# Substitutions in a minibinder against a YhcH/YjgK/YiaL family protein

The target is a bacterial YhcH/YjgK/YiaL family protein.

Target sequence: MIYDEFENIGLYCKQGDKLHRALKYAFGFDLSQPDGEYEVEGREIFAKVQTYETAPAEEKKFESHKEYYDIQVLRSGCERQDISLGQKLEPLGEYDPHKDVIKLKAPQIYSSIVMEPGKFAVFYPQDIHRPNCNLNGKCKVRKICMKVKI

Starting binder sequence: GAVAELYAARARARASGLPPEELAEVELKLEVPLYILYFESQVTGDAEIMTPQERRDFLEYHNREFGLSRQ

Predicted complex (target, then binder):
């Protein structure tokens, strides 16, 4: 996974590659536009724009994705996400091909990251994460989630 | 202001005759602070960071980059 500030994107991407284009789209997204899905390069790169309130971590489940990189950018609010790297994927249920998601058993060891404006995270298929968790209580969040086809 | 200085620097880099790979690196470095100013201005609403006209100019630039495929 990647977790860094937008200032540092040059460490991870070159001008014009898919990661660069996805990050620019997310950070430059016009917030006057509504929530929903936006095709950037058909289904190879698209954006899911979402508004929600965070919740206690115990109400959320760990997940991973199979077909897309998951690139998350908060444009407002803050949230905690729990992450576990290098762990075996242990399913709680069946893969959902419509949502490109599988829910996973909570790993024994995990870390947490803080998502807030100016930061981004990239989750590859092996990256187990539990998103949308309270940091300091409930927070209203507007998130741009970029999906980049593997 | 800072936005105008970034646009001027980008124009000079594009006119400089740099090899394409070097120009791409310079443009990425100039583009990063421009995006930072944009999203900070959106979060704060602070016209001192980016004026309403500078915000419109930025969106025109951003949309042009993506407008040929989707909005």
């Amino acid at each position: 996974m990647i977790y860094d500030e937008f200032e540092n994107i040059g460490l991870y991407c070159k001008q014009g590659d898919k990661l660069h284009r996805a990050l620019k789209y997310a950070f430059g997204f016009d917030l006057s536009q509504p929530d929903g899905e936006y095709e950037v390069e058909g289904r190879e790169i698209f954006a899911k724009v979402q508004t929600y309130e965070t919740a206690p971590a115990e109400e959320k489940k760990f997940e991973s994705h199979k077909e897309y990189y998951d690139i998350q950018v908060l444009r407002s609010g803050c949230e905690r996400q729990d992450i576990s790297l290098g762990q075996k994927l242990e399913p709680l249920g069946e893969y959902d091909p419509h949502k490109d998601v599988i829910k996973l058993k909570a790993p024994q060891i995990y870390s947490s990251i803080v998502m807030e404006p100016g930061k981004f995270a990239v989750f590859y298929p092996q990256d187990i994460h539990r998103p949308n968790c309270n940091l300091n209580g409930k927070c209203k969040v507007r998130k741009i989630c970029m999906k980049v086809k593997i | 202001g800072a936005v105008a200085e970034l646009y001027a620097a980008r124009a000079r880099a594009r006119a400089s005759g740099l090899p394409p790979e070097e120009l791409a690196e310079v443009e990425l470095k100039l583009e990063v602070p421009l995006y930072i100013l944009y999203f900070e201005s959106q979060v704060t609403g602070d016209a001192e960071i980016m004026t309403p006209q500078e915000r419109r100019d930025f969106l025109e630039y951003h949309n042009r980059e993506f407008g040929l495929s989707r909005q």

Nothing here was measured: every structure and every effect on binding is a prediction.

## Round 1: L28->S

L28, on the binder's second helix, lies against target I9 and H20. With serine there, computed binding goes down, and the starting design remains the incumbent. The variant cannot be placed reliably on the target. Serine is probably too small and polar to cover the surface that leucine buries.

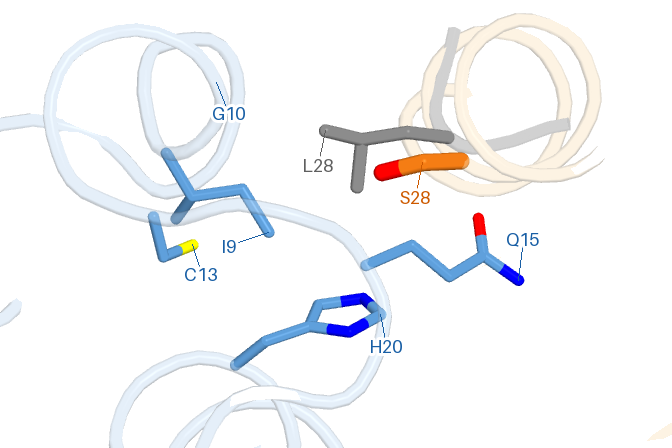
L28->S laid onto the earlier pose near target I9, Q15 and H20, with the old side chain gray, the new one orange and target residues blue. In every panel, a dashed line is a polar contact in that particular model; some don't hold up in repeat predictions, and the text doesn't count them.

## Round 2: Y38->F

Farther along that helix, Y38 rests on target G28. Removing its hydroxyl is computed to be favorable, and this variant becomes the incumbent. F38 keeps the same contact. Glycine leaves the backbone exposed for a flat ring to lie on, and the hydroxyl may have cost some desolvation without earning a hydrogen bond.

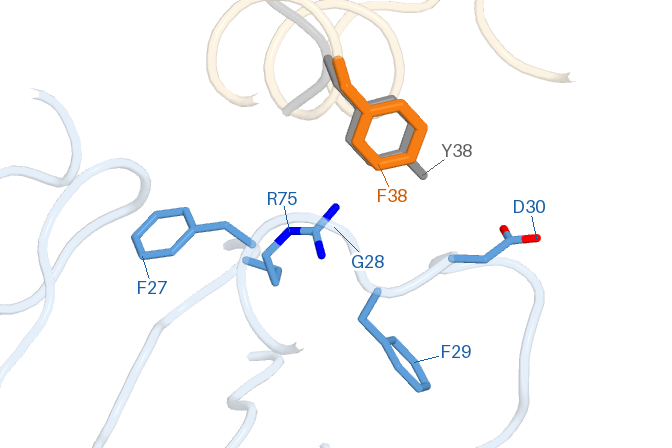
Y38->F beside target F27, G28 and D30.

## Round 3: F38->I

Isoleucine now replaces the ring lying over target G28. The variant scores far below the incumbent, and no dependable binding mode emerges. Hydrophobicity alone seems insufficient: a short, branched side chain offers neither the reach nor the flat face of phenylalanine.

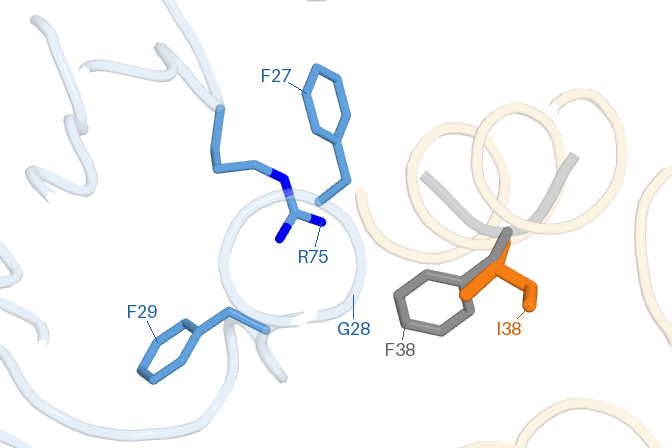
F38->I near target F27, G28 and F29.

## Round 4: E31->N

Binder E31, also on the second helix, hydrogen-bonds to target H20 and forms a salt bridge with target K24, against which it also packs. Computed binding drops sharply with asparagine, and the complex becomes uncertain. Being neutral and shorter, asparagine cannot keep the salt bridge and may fall short of the histidine.

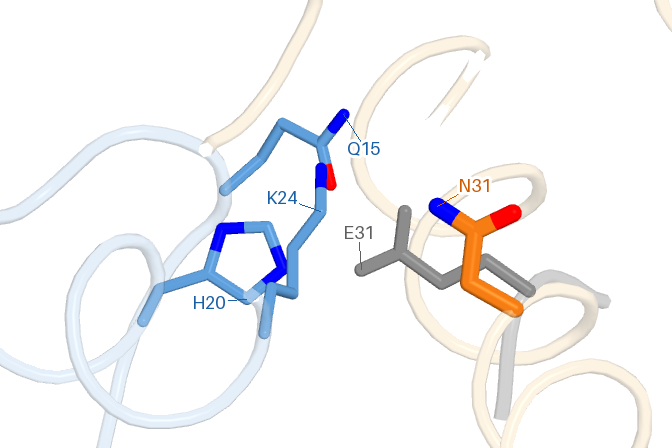
E31->N laid onto the earlier pose, with target Q15, H20 and K24.

## Round 5: Y35->H

Binder Y35 sits midway along the interface helix, touching target F6, K24, F27 and G28. Histidine is computed to be strongly unfavorable, leaving no trustworthy placement of the binder. Its smaller, more polar ring presumably fits this largely hydrophobic site poorly.

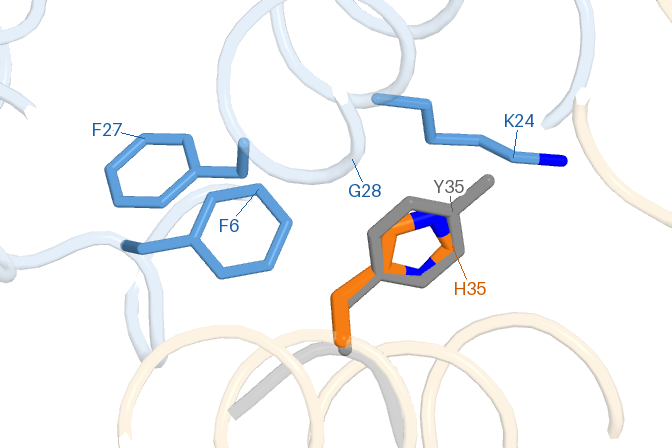
Y35->H among target F6, K24, F27 and G28.

## Round 6: Y35->D

Aspartate takes the same tyrosine's place between target F6, F27, G28 and K24. Computed binding goes down steeply, and the docking is unresolved. Any attraction to the lysine is probably outweighed by losing the ring and pushing a charge against phenylalanines.

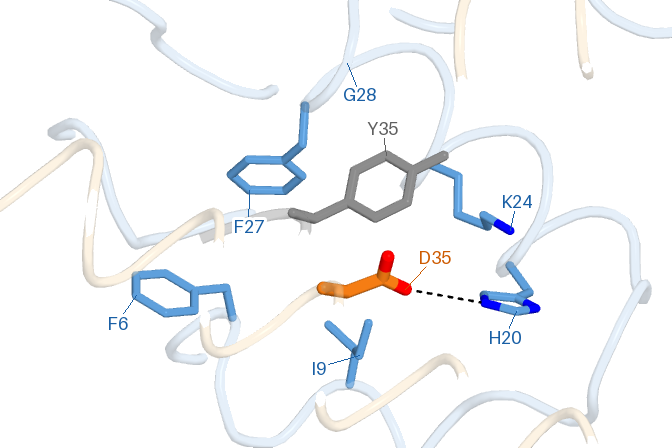
Y35->D with target F6, H20, K24 and F27.

## Round 7: Q42->W

In the incumbent, Q42 on the second helix hydrogen-bonds to target D30 and R75 and leans on target L31. The tryptophan variant scores below it.

W42 still touches L31, but the side-chain hydrogen bonds disappear, which is the likeliest cost. Other contacts shift too. Binder F39 leaves target F6 and G118 for R75 and P117, while target Q15 loses binder A24 and gains a hydrogen bond to the backbone of binder L28.

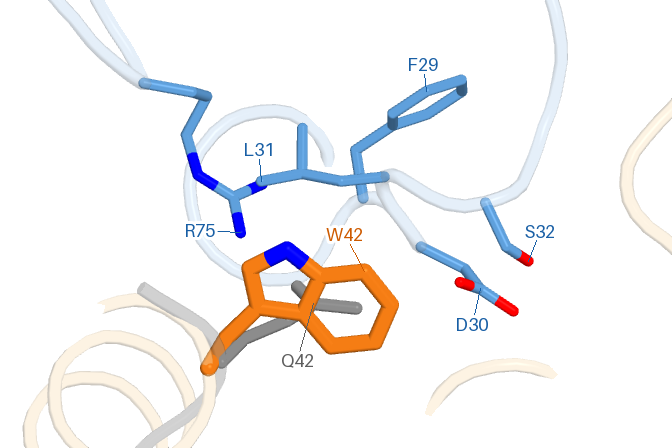
Q42->W beside target D30, L31 and R75.

## Round 8: Q42->M

Methionine is close in size to the glutamine that bridges target D30 and R75. The substitution is computed to be highly unfavorable, with no credible arrangement of the complex. Like tryptophan, methionine lacks an amide that can both donate and accept hydrogen bonds, so this site appears to need polarity as well as fit.

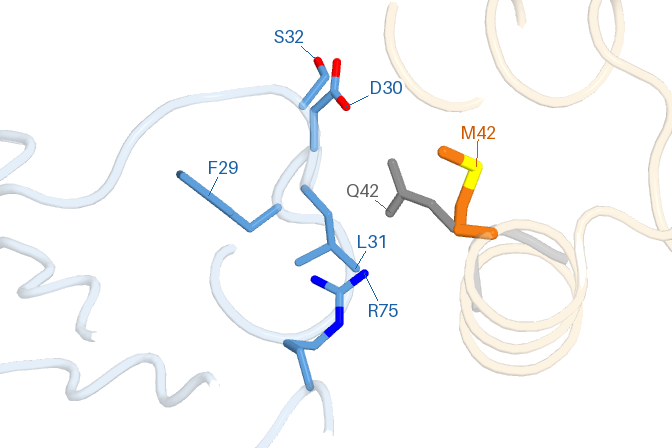
Q42->M laid onto the earlier pose, near target D30, L31 and R75.

## Round 9: F38->R

This round puts arginine in place of the binder phenylalanine covering target G28. Computed binding falls a long way, and the binder's position becomes doubtful. A flexible, charged chain is probably a poor cover for exposed backbone, and nearby target R75 may repel it.

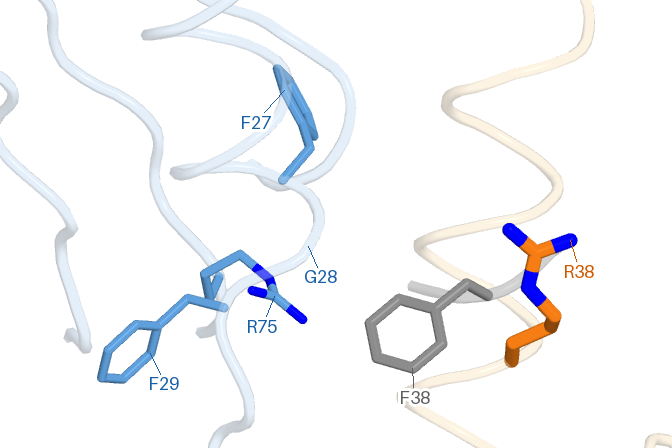
F38->R near target G28, F29 and R75.

## Round 10: Y35->F

Here binder Y35 loses just its hydroxyl, keeping the ring that meets target F6, K24, F27 and G28. The result scores far below the incumbent and has no convincing docked structure. The hydroxyl evidently matters to the prediction, but the tyrosine shows no hydrogen bond to the target, so the contacts do not explain why.

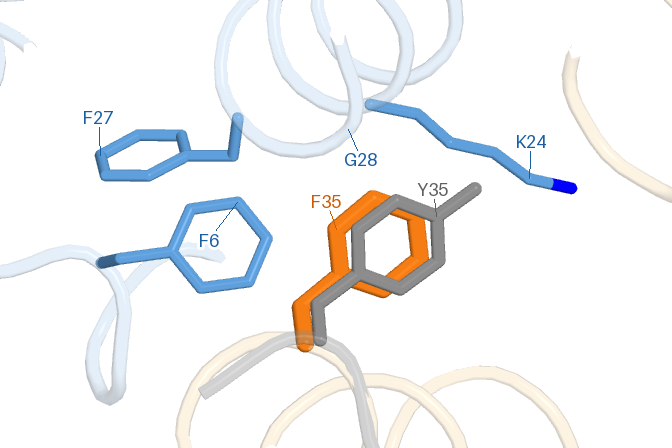
Y35->F against target F6, K24, F27 and G28.

## Round 11: L59->K

L59, on the binder's third helix, packs against target D30. Lysine is computed to be very unfavorable. Although a salt bridge looks possible on paper, no reliable complex forms in the model. The leucine may supply packing, against the target or within the binder, that an exposed ion pair cannot replace.

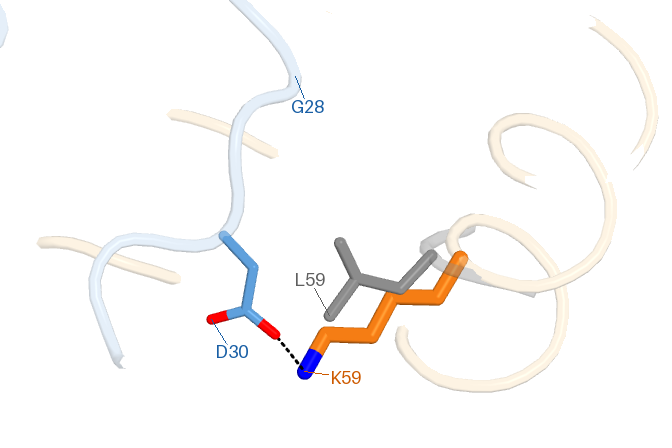
L59->K beside target G28 and D30.

## Round 12: F66->W

At the end of the third helix, F66 contacts target R21, K24, Y25 and V40. Enlarging it to tryptophan sends computed binding far down.

W66 retains R21, Y25 and V40 but loses K24. Meanwhile binder F39 gives up target F6, F27 and G118 for R75 and P117. The extra bulk may lever the binder away from its earlier fit.

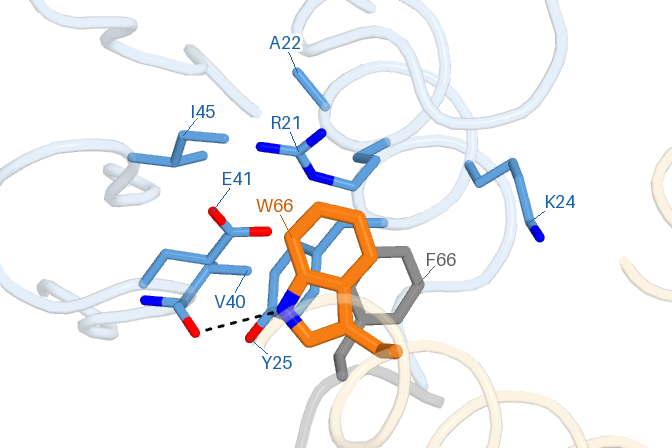
F66->W among target R21, K24, Y25 and V40.

## Round 13: F38->M

Methionine is next to replace the binder's ring on target G28, and it scores below the incumbent. M38 makes no consistent contact with the target, and neighboring binder F39 slips off target F6 while picking up R75 and P117. Together with isoleucine and arginine, this suggests that position 38 needs a flat aromatic face.

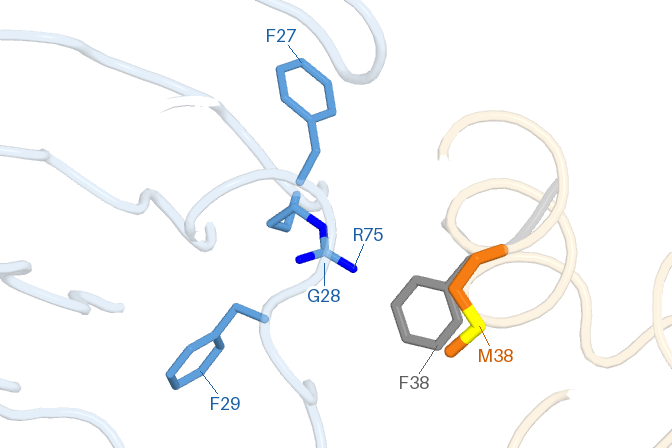
F38->M near target F27, G28 and R75.

## Round 14: F66->L

Leucine replaces the binder phenylalanine set against target R21, K24, Y25 and V40. Computed binding goes up, and the new incumbent carries Y38->F/F66->L.

L66 lets go of V40 but keeps the others, and binder F58 regains a contact with target G28 seen in the starting design. A smaller hydrophobe may let the third helix settle closer, consistent with the penalty for tryptophan.

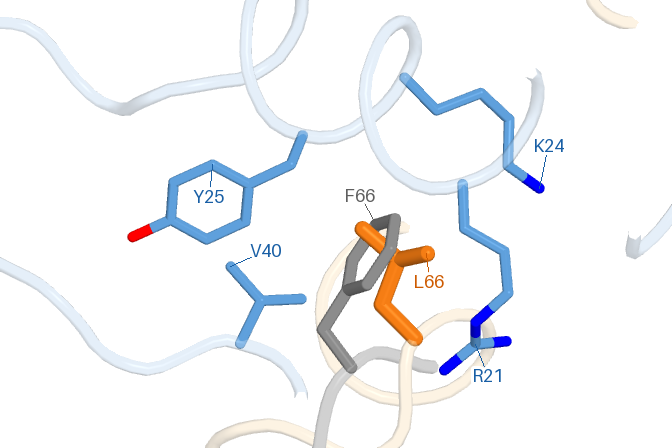
F66->L with target R21, K24, Y25 and V40.

## Round 15: F39->Y

F39, on the second helix, touches target F6, F27 and G118. Adding a hydroxyl leaves computed binding essentially unchanged, so the incumbent stays. Y39 keeps F27 and G118, loses F6 and gains no hydrogen bond. The hydroxyl seems to be tolerated without adding anything.

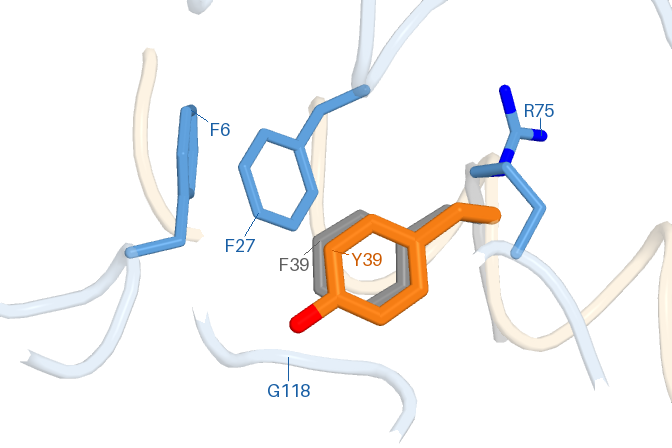
F39->Y beside target F6, F27 and G118.

## Round 16: L28->F

Phenylalanine goes in for the binder leucine on target I9 and H20. This is computed to be favorable and joins the earlier substitutions in the incumbent.

F28 keeps those contacts and extends to target G10 and Q15, although binder A24 no longer touches Q15. The ring probably fills room that leucine left empty, which agrees with the decline when serine shrank this position.

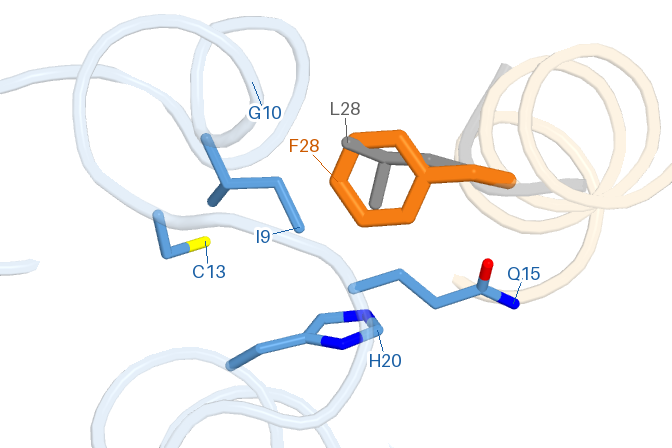
L28->F among target I9, G10, Q15 and H20.

## Round 17: Y35->W

Tryptophan offers a larger ring than the binder tyrosine lodged against target F6, K24, F27 and G28. It scores far below the incumbent, with no well-defined bound position. Since histidine, aspartate and phenylalanine also fare badly, the site seems to select tyrosine's particular shape and polarity.

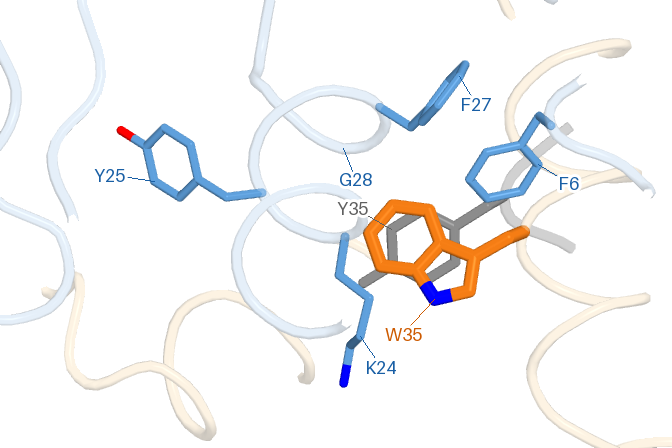
Y35->W near target F6, K24, Y25 and F27.

## Round 18: V32->T

Binder V32, on the second helix, sits against target F6, E7 and I9. With threonine, computed binding holds about level, and the incumbent is retained. T32 stays on F6 and E7 but loses I9. The similar branched shape probably preserves enough packing to accommodate a hydroxyl.

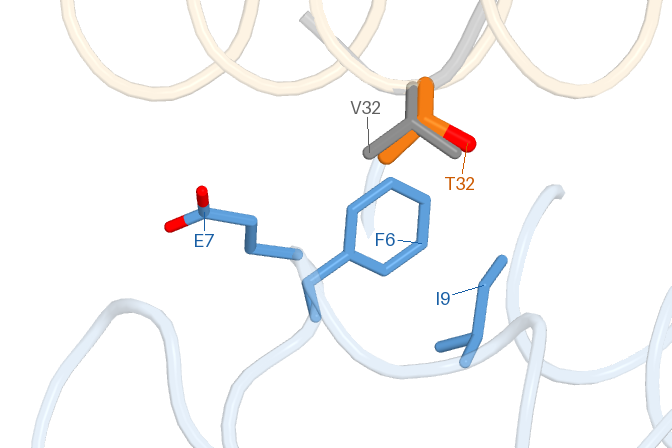
V32->T beside target F6, E7 and I9.

## The final design

The best design is the incumbent from round 16, carrying L28->F/Y38->F/F66->L. It scores far above the starting design in computed binding, and its interface is predicted with confidence.

Final binder sequence: GAVAELYAARARARASGLPPEELAEVEFKLEVPLYILFFESQVTGDAEIMTPQERRDFLEYHNRELGLSRQ

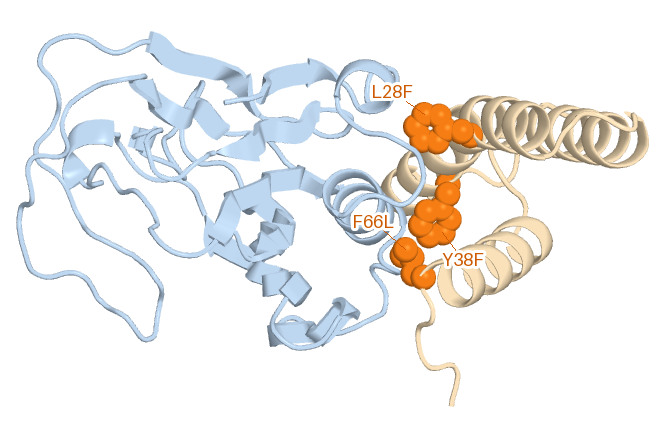
The final complex, with the target pale blue, the binder pale orange and the side chains at binder positions 28, 38 and 66 as orange spheres.

## What this target wants

The predictions favor a helix with aromatic side chains spread along the target's surface. Binder F28 covers target I9, G10, Q15 and H20, where a small polar residue should be avoided. Binder Y35, against target F6, K24, F27 and G28, tolerates none of the replacements tried. Over target G28, binder position 38 does best with phenylalanine, ahead of tyrosine and every nonaromatic alternative tested.

Polar contacts flank this core. The models favor glutamate at binder position 31 for target H20 and K24, and glutamine at 42 for target D30 and R75. Avoid shortening and neutralizing the first or making the second hydrophobic.

On the third helix, leucine is preferred to lysine at 59, despite the adjacent target aspartate, and to larger rings at 66, against target R21, K24 and Y25. Binder positions 32 and 39 are more forgiving, each accepting a hydroxyl on a similarly shaped side chain with no clear predicted gain or loss.